The starting design is a nanobody directed against an addiction module antidote protein.

Target sequence: MKFNEFDQTVIEMLQEDPAFAVEYIKGAFAGLDEQNGEVLFLLALRRLVEARGGVSKIAAETKLNRETLYRTLSARGNPTISTTKKIINAAGIHFAELTG

Starting nanobody: QVQLQESGGGLVQAGGSLRLSCTTSGFTKFTKAMSWFRQAPGEEREFVGAIFLSRGLIYYADSVKGRFTISRDNAKNTFYLQMNSLKTEDTAVYYCAAEVLPLDTSGQWVLAYYWGQGTQVTVSS

Computed backbone of the complex, before any changes:
């Protein structure tokens, strides 16, 4: 995963500010119906995963295959609702927080 | 290509205010975040604040929170930084940046960042 200076700043915000992390993921979820909304949601999940220790750590915690998680969080990824919930929960966010 | 041009910098006394503008041009439909960074001489570039366009979520660095305000005017393709209660430590070159997320030819998205050339803000005591 290639992260530039802006990505790194967002990842740090996600690490340091739980309220920001909730609002950031809510924003990406709310944007799913917009143009490229799915790609942007996958980007947001990838940044969140990195903020919580990276793909290998989240894969271990969620009992997901590491290579599958990399592919799932790519631009062409299509995570199941179950996988999405596992990732968000592993990041310390309840899925219900995305709706309110 | 997205091009960014900052303006509005200058010399101001401590306690004063300035408004920076960042005008965008080019293909912007995949622009997903706009941000301000600043760099003082001899220092690494420092995050100031950003707007994430999906919900208009705005986030500020702690050093400027409560003093700086980000806004935008979509009709003019302009992104603003209102800086109030300026301090000498706010002296820096201020850059705007845009996050763009196009797909490459292999179907992988590539994060592309476009930076303005910067505008100098000098806060005198």

All structures and changes in binding described here come from computation, and none has been measured. Residues are numbered sequentially along each chain, not by an antibody scheme.

The nanobody sits on a largely helical surface. Its framework and all three CDR loops surround target Phe6, and binder Phe52 lies against target Phe6, Val10, Phe20 and Tyr24. CDR3 extends across target Val39, Leu40 and Leu43. Binder Arg45, Arg55 and Glu99 form salt bridges with target Glu5, Glu23 and Arg47, respectively. Each design is compared with the parent sequence, the best found up to that point.

## Design 1: position 30

With threonine in place of Phe30, predicted binding is essentially unchanged. This CDR1 ring only grazes target Gln35 and Asn36, and threonine makes no lasting contact, so there seems to be little to lose. The parent sequence is kept.

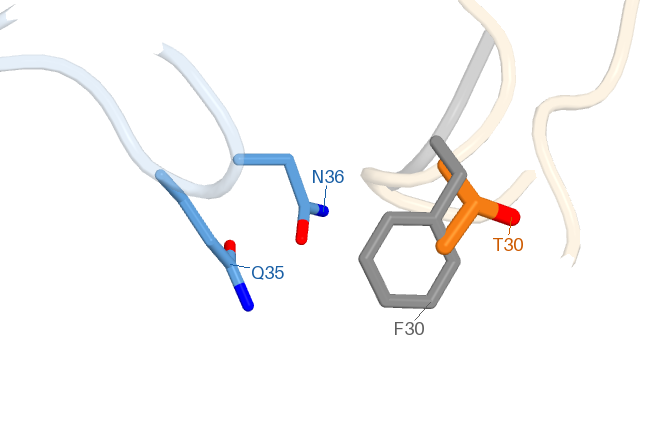
Threonine in place of Phe30 near target Gln35 and Asn36, with the old side chain gray, the new one orange and target residues blue. Here and below, any dashes link polar atoms that lie close in one sampled model; a bond that most other predictions lack is treated as absent in the text.

## Design 2: position 52

Methionine in place of Phe52 ranks far worse. The CDR2 phenylalanine lies among target Phe6, Val10, Phe20 and Tyr24, whereas the variant cannot be placed reliably. Methionine is also hydrophobic, but this aromatic patch may need a flat, rigid ring.

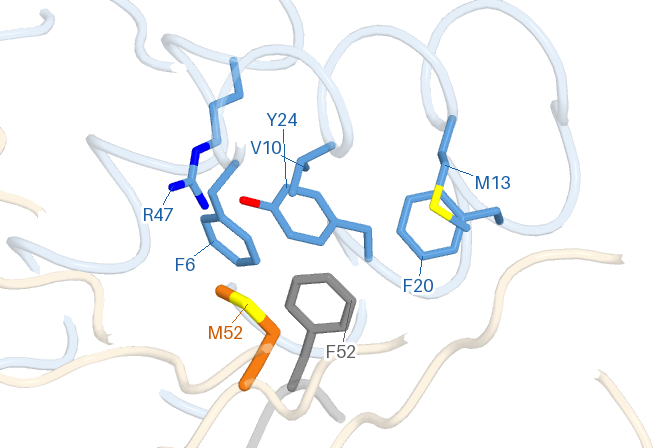
Methionine in place of Phe52, with target Phe6, Val10, Phe20 and Tyr24.

## Design 3: position 109

Tyrosine in place of Trp109 improves predicted binding. In CDR3, tryptophan rests on target Val39 and Ala75. Tyrosine keeps Val39, leaves Ala75, meets Asn36 and hydrogen-bonds to Gln35. A ring bearing a hydroxyl probably suits this boundary between a hydrophobic helix face and a polar loop. This design becomes the parent sequence.

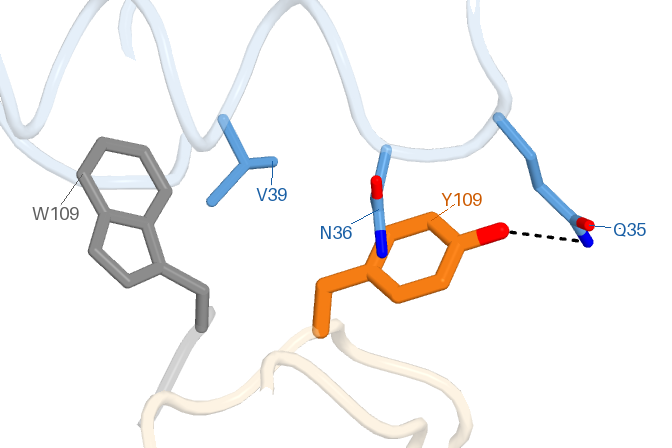
Tyrosine in place of Trp109 beside target Gln35, Asn36 and Val39, with the old binder laid onto the new pose.

## Design 4: positions 32, 102 and 108

Arginine in place of Lys32, alanine in place of Pro102 and aspartate in place of Gln108 are together computed to be strongly favorable. Asp108 keeps glutamine's contact with target Arg76 and adds a salt bridge to it. Arg32 stays on target Leu40 but, in this model, lacks lysine's salt bridge to Glu34 and hydrogen bond to Asn36. Neither residue at 102 touches the target consistently. The new charge pair is a plausible explanation, although its effect is not isolated. All three substitutions are carried forward.

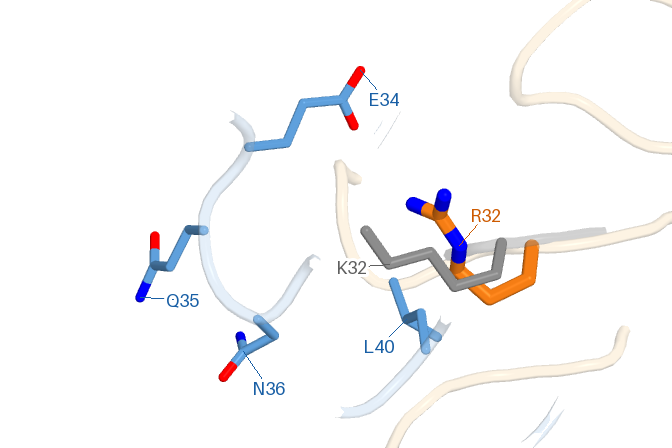
Arginine in place of Lys32, with target Glu34, Gln35, Asn36 and Leu40.

## Design 5: position 54

Glycine in place of Ser54 ranks about level with the parent sequence and is not adopted. Serine only brushes target Gly27, and losing that marginal CDR2 contact appears to cost little.

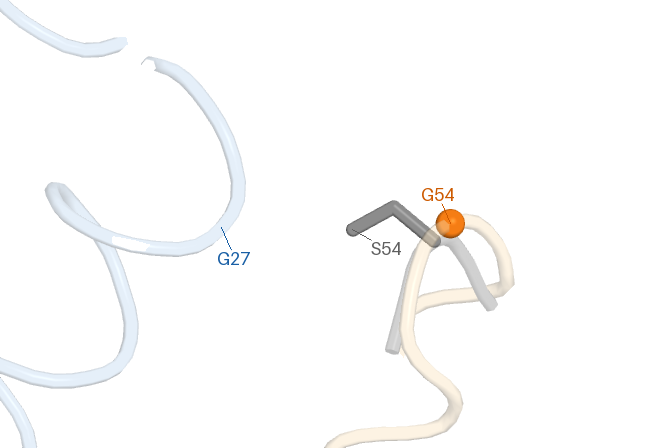
Glycine in place of Ser54, near target Gly27.

## Design 6: position 99

With alanine in place of Glu99, predicted binding is greatly reduced. Alanine still touches target Phe6 but cannot form the salt bridge to Arg47. It also removes a negative charge from the vicinity of target Asp7, yet the lost attraction apparently outweighs any relief of repulsion.

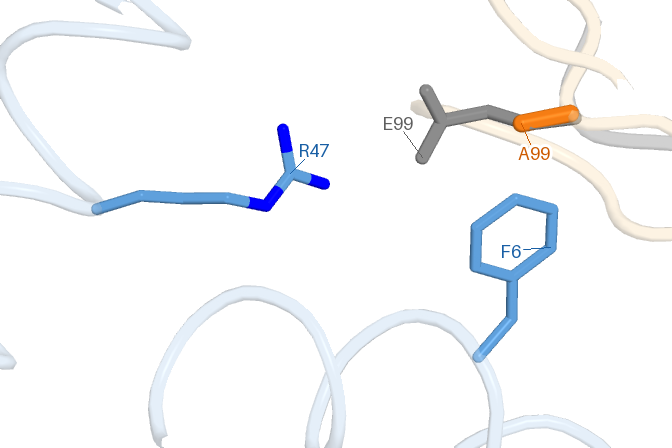
Alanine in place of Glu99, with target Phe6 and Arg47.

## Design 7: positions 52, 54 and 101

Combining valine in place of Phe52, arginine in place of Ser54 and phenylalanine in place of Leu101 gives a design that ranks far worse. In the parent sequence, Phe52 covers the target's aromatic patch, Ser54 lies near Gly27, and Leu101 meets Asn36 and Leu40. The variant has no dependable modelled position. Loss of the ring at 52 is a likely contributor, given design 2, but the other substitutions may also do harm.

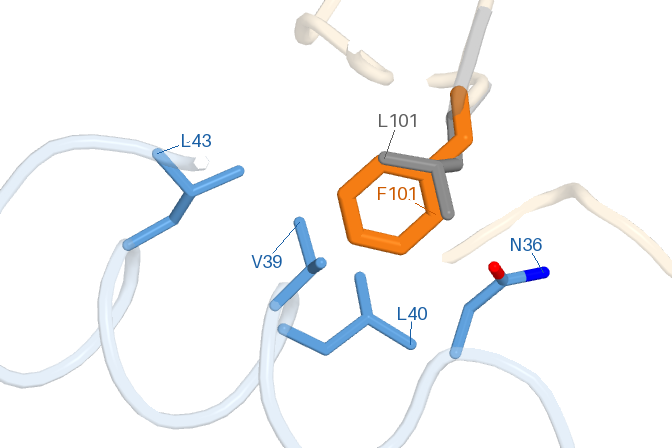
Phenylalanine in place of Leu101 near target Asn36, Val39, Leu40 and Leu43, with the variant laid onto the earlier design's pose.

## Design 8: position 54

Threonine in place of Ser54 makes no appreciable difference to predicted binding. The larger side chain approaches target Gly31 and Glu34 as well as Gly27, but all these contacts are glancing. Serine stays.

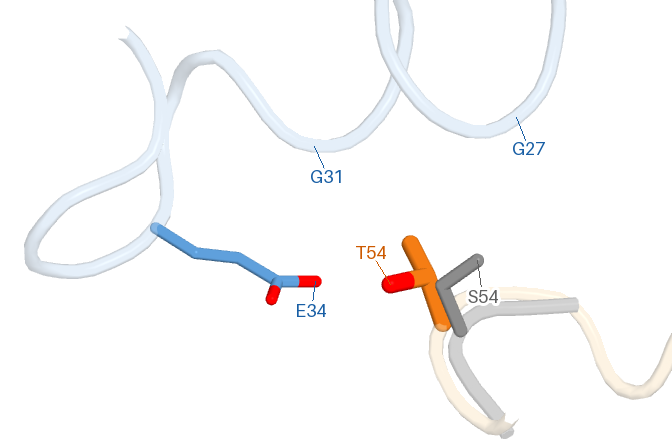
Threonine in place of Ser54, with target Gly27, Gly31 and Glu34.

## Design 9: position 111

Threonine in place of Leu111 is computed to be unfavorable. Contact with target Leu43 survives, but the backbone hydrogen bond to target Asn4 disappears. The shorter, more polar side chain may cover Leu43 less well and let the CDR3 backbone shift.

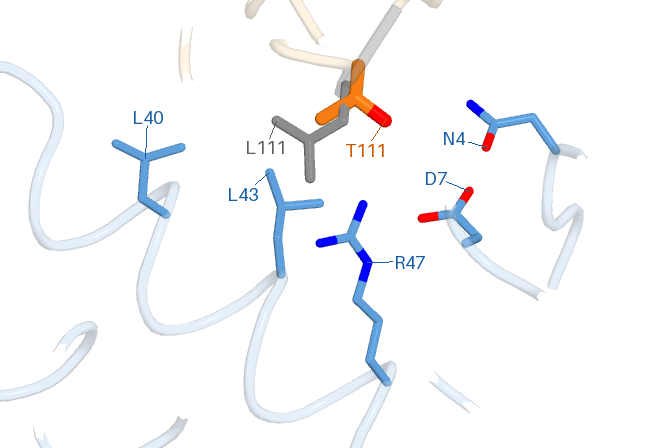
Threonine in place of Leu111, with target Asn4, Leu40 and Leu43.

## Design 10: position 101

Valine in place of Leu101 sharply reduces predicted binding. Leucine reaches both target Asn36 and Leu40, while valine reaches only Leu40. Valine is a carbon shorter and branches nearer the backbone, which suggests that reach and shape matter here as well as hydrophobicity.

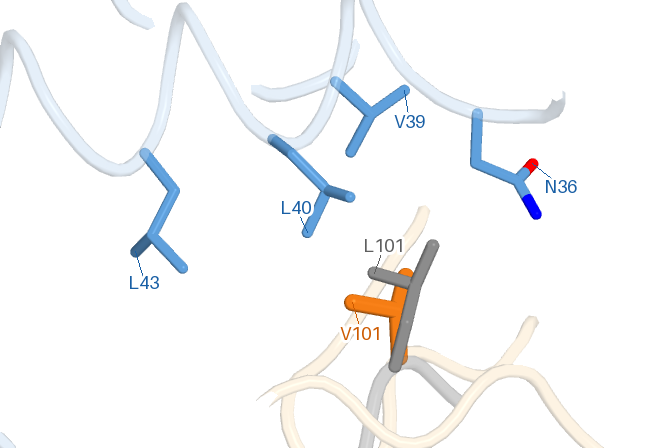
Valine in place of Leu101, with target Asn36, Val39, Leu40 and Leu43.

## Design 11: positions 29, 99 and 113

Serine in place of Lys29, aspartate in place of Glu99 and leucine in place of Tyr113 leave predicted binding about the same. Ser29 gives up a hydrogen bond to target Gln35. Asp99 preserves the salt bridge to target Arg47 without lying close to Asp7. Leu113 keeps tyrosine's contact with target Phe6 and adds Asn4 and Glu5. Gains and losses may cancel, so the individual substitutions need not be neutral. The parent sequence is retained.

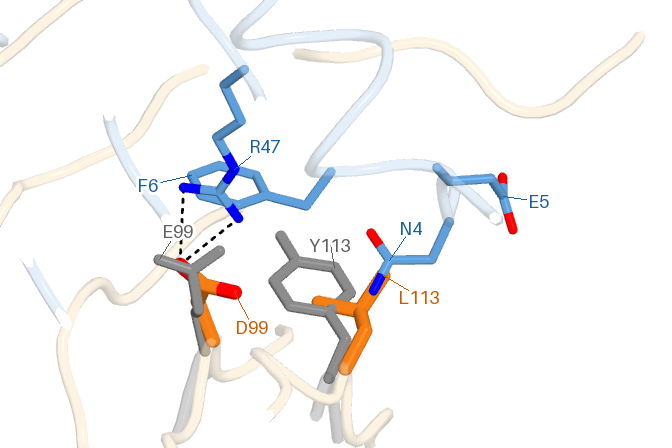
Leucine in place of Tyr113 and aspartate in place of Glu99, with target Asn4, Glu5, Phe6 and Arg47.

## Design 12: position 50

Isoleucine in place of Ala50 ranks much like the parent sequence and is not kept. It touches target Met13 in addition to Phe6, but binder Phe52 loses contact with Phe6, and binder Leu57 with target Phe20. The extra bulk seems merely to redistribute the packing.

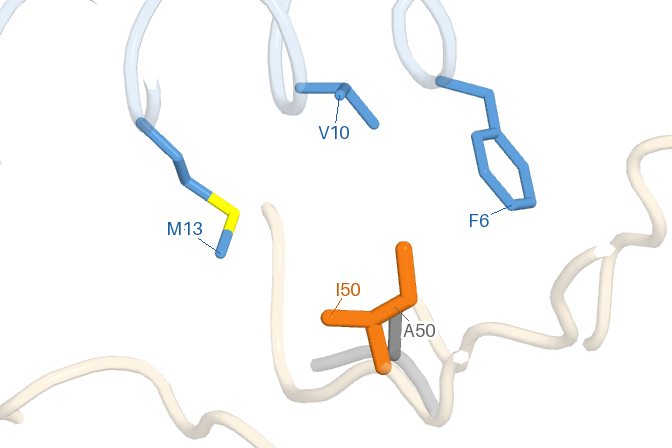
Isoleucine in place of Ala50, with target Phe6, Val10 and Met13.

## Design 13: position 32

Histidine in place of Arg32 ranks worse. Both residues lie against target Leu40, so these contacts do not explain the difference. One possibility is that a long, positively charged side chain better complements nearby target Glu34.

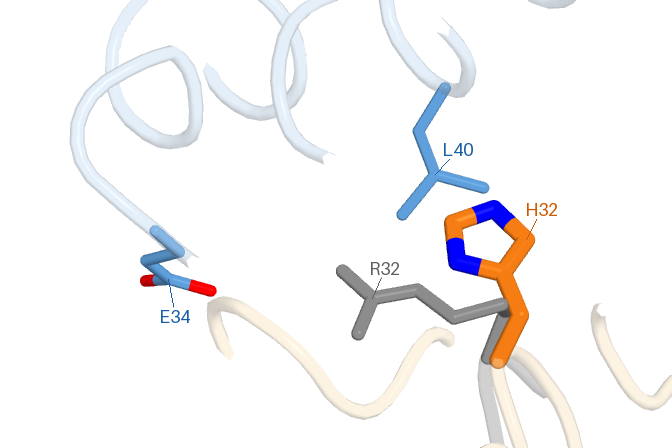
Histidine in place of Arg32, with target Glu34 and Leu40.

## Design 14: positions 52, 55 and 57

Methionine in place of Phe52, lysine in place of Arg55 and isoleucine in place of Leu57 are computed to be highly unfavorable as a set. In the parent sequence, Phe52 occupies the aromatic patch, Arg55 rests on target Lys26 and Gly27, and Leu57 on target Phe20 and Glu23. The new complex is too uncertain to assign contacts. Met52 was already very damaging alone, so little can be concluded about its companions.

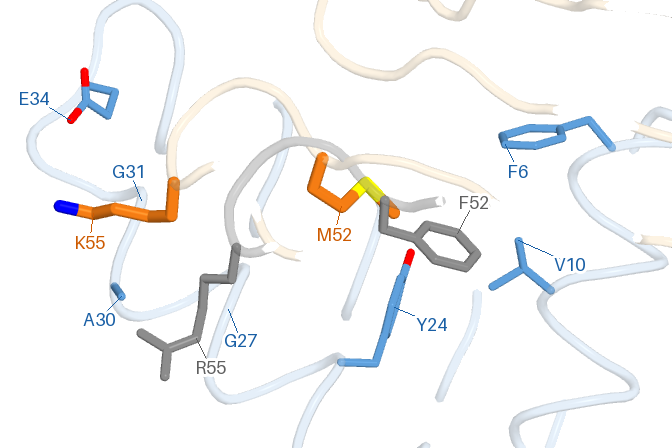
Methionine in place of Phe52 and lysine in place of Arg55, with target Phe6, Val10, Tyr24, Gly27 and Ala30.

## Design 15: position 106

With glycine in place of Ser106, predicted binding is effectively unchanged. Either residue only skims target Arg76, suggesting a minor role for this side chain. The parent sequence stands.

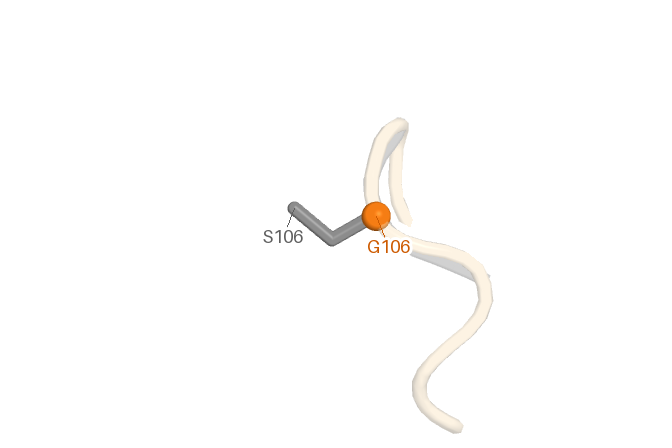
Glycine in place of Ser106, with no target residue close enough to be drawn.

## Design 16: position 113

Leucine in place of Tyr113, this time alone, ranks better. Leucine maintains the contact with target Phe6 and adds one with Asn4, perhaps because its branched side chain fits the start of this helix better than a ring does. The other substitutions in design 11 may therefore have masked a gain. Leu113 joins the parent sequence.

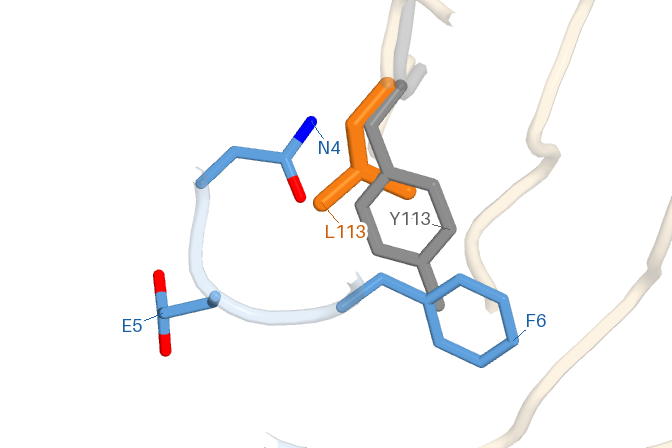
Leucine in place of Tyr113, with target Asn4, Glu5 and Phe6.

## Design 17: position 34

Isoleucine in place of Met34 is computed to be roughly neutral and is not adopted. Neither residue at this CDR1 position makes a persistent contact with the target.

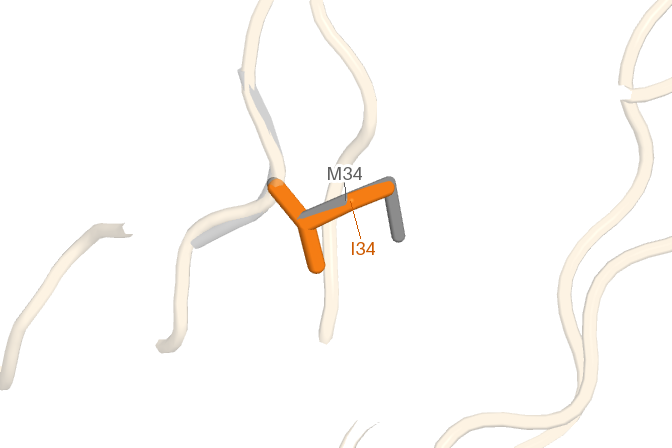
Isoleucine in place of Met34, with no target residue near enough to be shown.

## Design 18: positions 59, 108 and 109

With isoleucine in place of Tyr59, glutamine in place of Asp108 and threonine in place of Tyr109, predicted binding is much reduced. Ile59 keeps target Met13 and Phe20 but loses Asp17. Gln108 no longer engages target Arg76. Thr109 holds target Val39 but loses both packing and a hydrogen bond with Asn36. These losses occur together, so the cost cannot be assigned to any one of them.

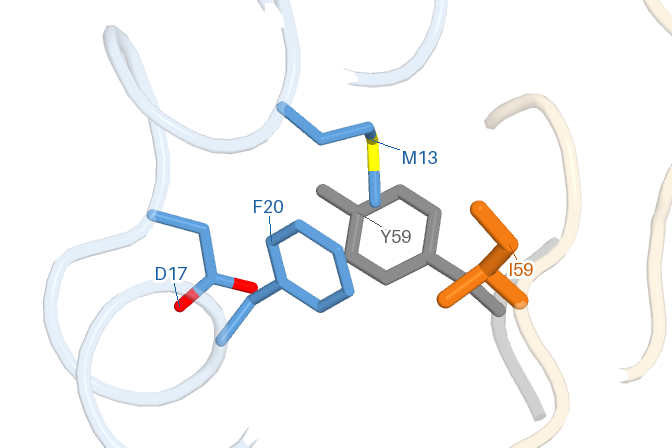
Isoleucine in place of Tyr59, with target Met13, Asp17 and Phe20.

## What the predictions favor

Design 16 is the best overall and ranks far better than the starting nanobody. It carries Arg32, Ala102, Asp108, Tyr109 and Leu113, and its interface is modelled with confidence.

Final nanobody: QVQLQESGGGLVQAGGSLRLSCTTSGFTKFTRAMSWFRQAPGEEREFVGAIFLSRGLIYYADSVKGRFTISRDNAKNTFYLQMNSLKTEDTAVYYCAAEVLALDTSGDYVLALYWGQGTQVTVSS

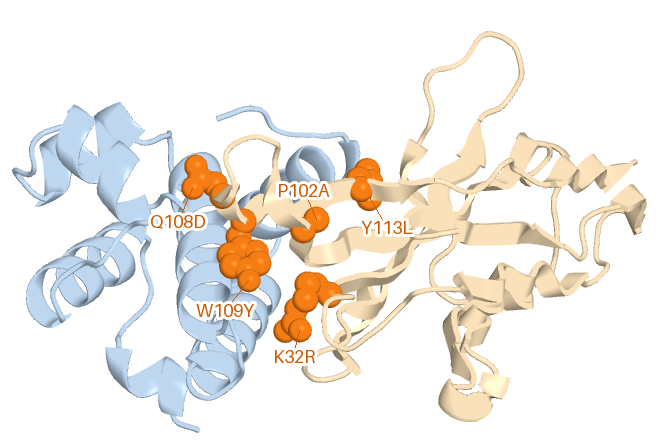
The final complex, with the target pale blue, the binder pale orange and the side chains that differ from the start as orange spheres.

The predictions favor a closely fitted hydrophobic center. The binder is best served by phenylalanine at 52 against target Phe6, Val10, Met13, Phe20 and Tyr24, and by leucines at 101, 111 and 113 against target Leu40, Leu43 and Phe6, respectively.

Around this center, they favor an acidic residue at 99 for target Arg47 and tyrosine at 109 for the target's Gln35–Asn36 loop. Arginine is preferred to histidine at 32 and pairs with target Glu34 in the final model. Aspartate at 108 complements target Arg76, although it is tested only in combinations.

Binder positions 30, 34, 50, 54 and 106 tolerate the single substitutions tried but offer no predicted gain. The changes to avoid are removing the ring at 52, removing the charge at 99, and shortening the leucine at 101 or 111.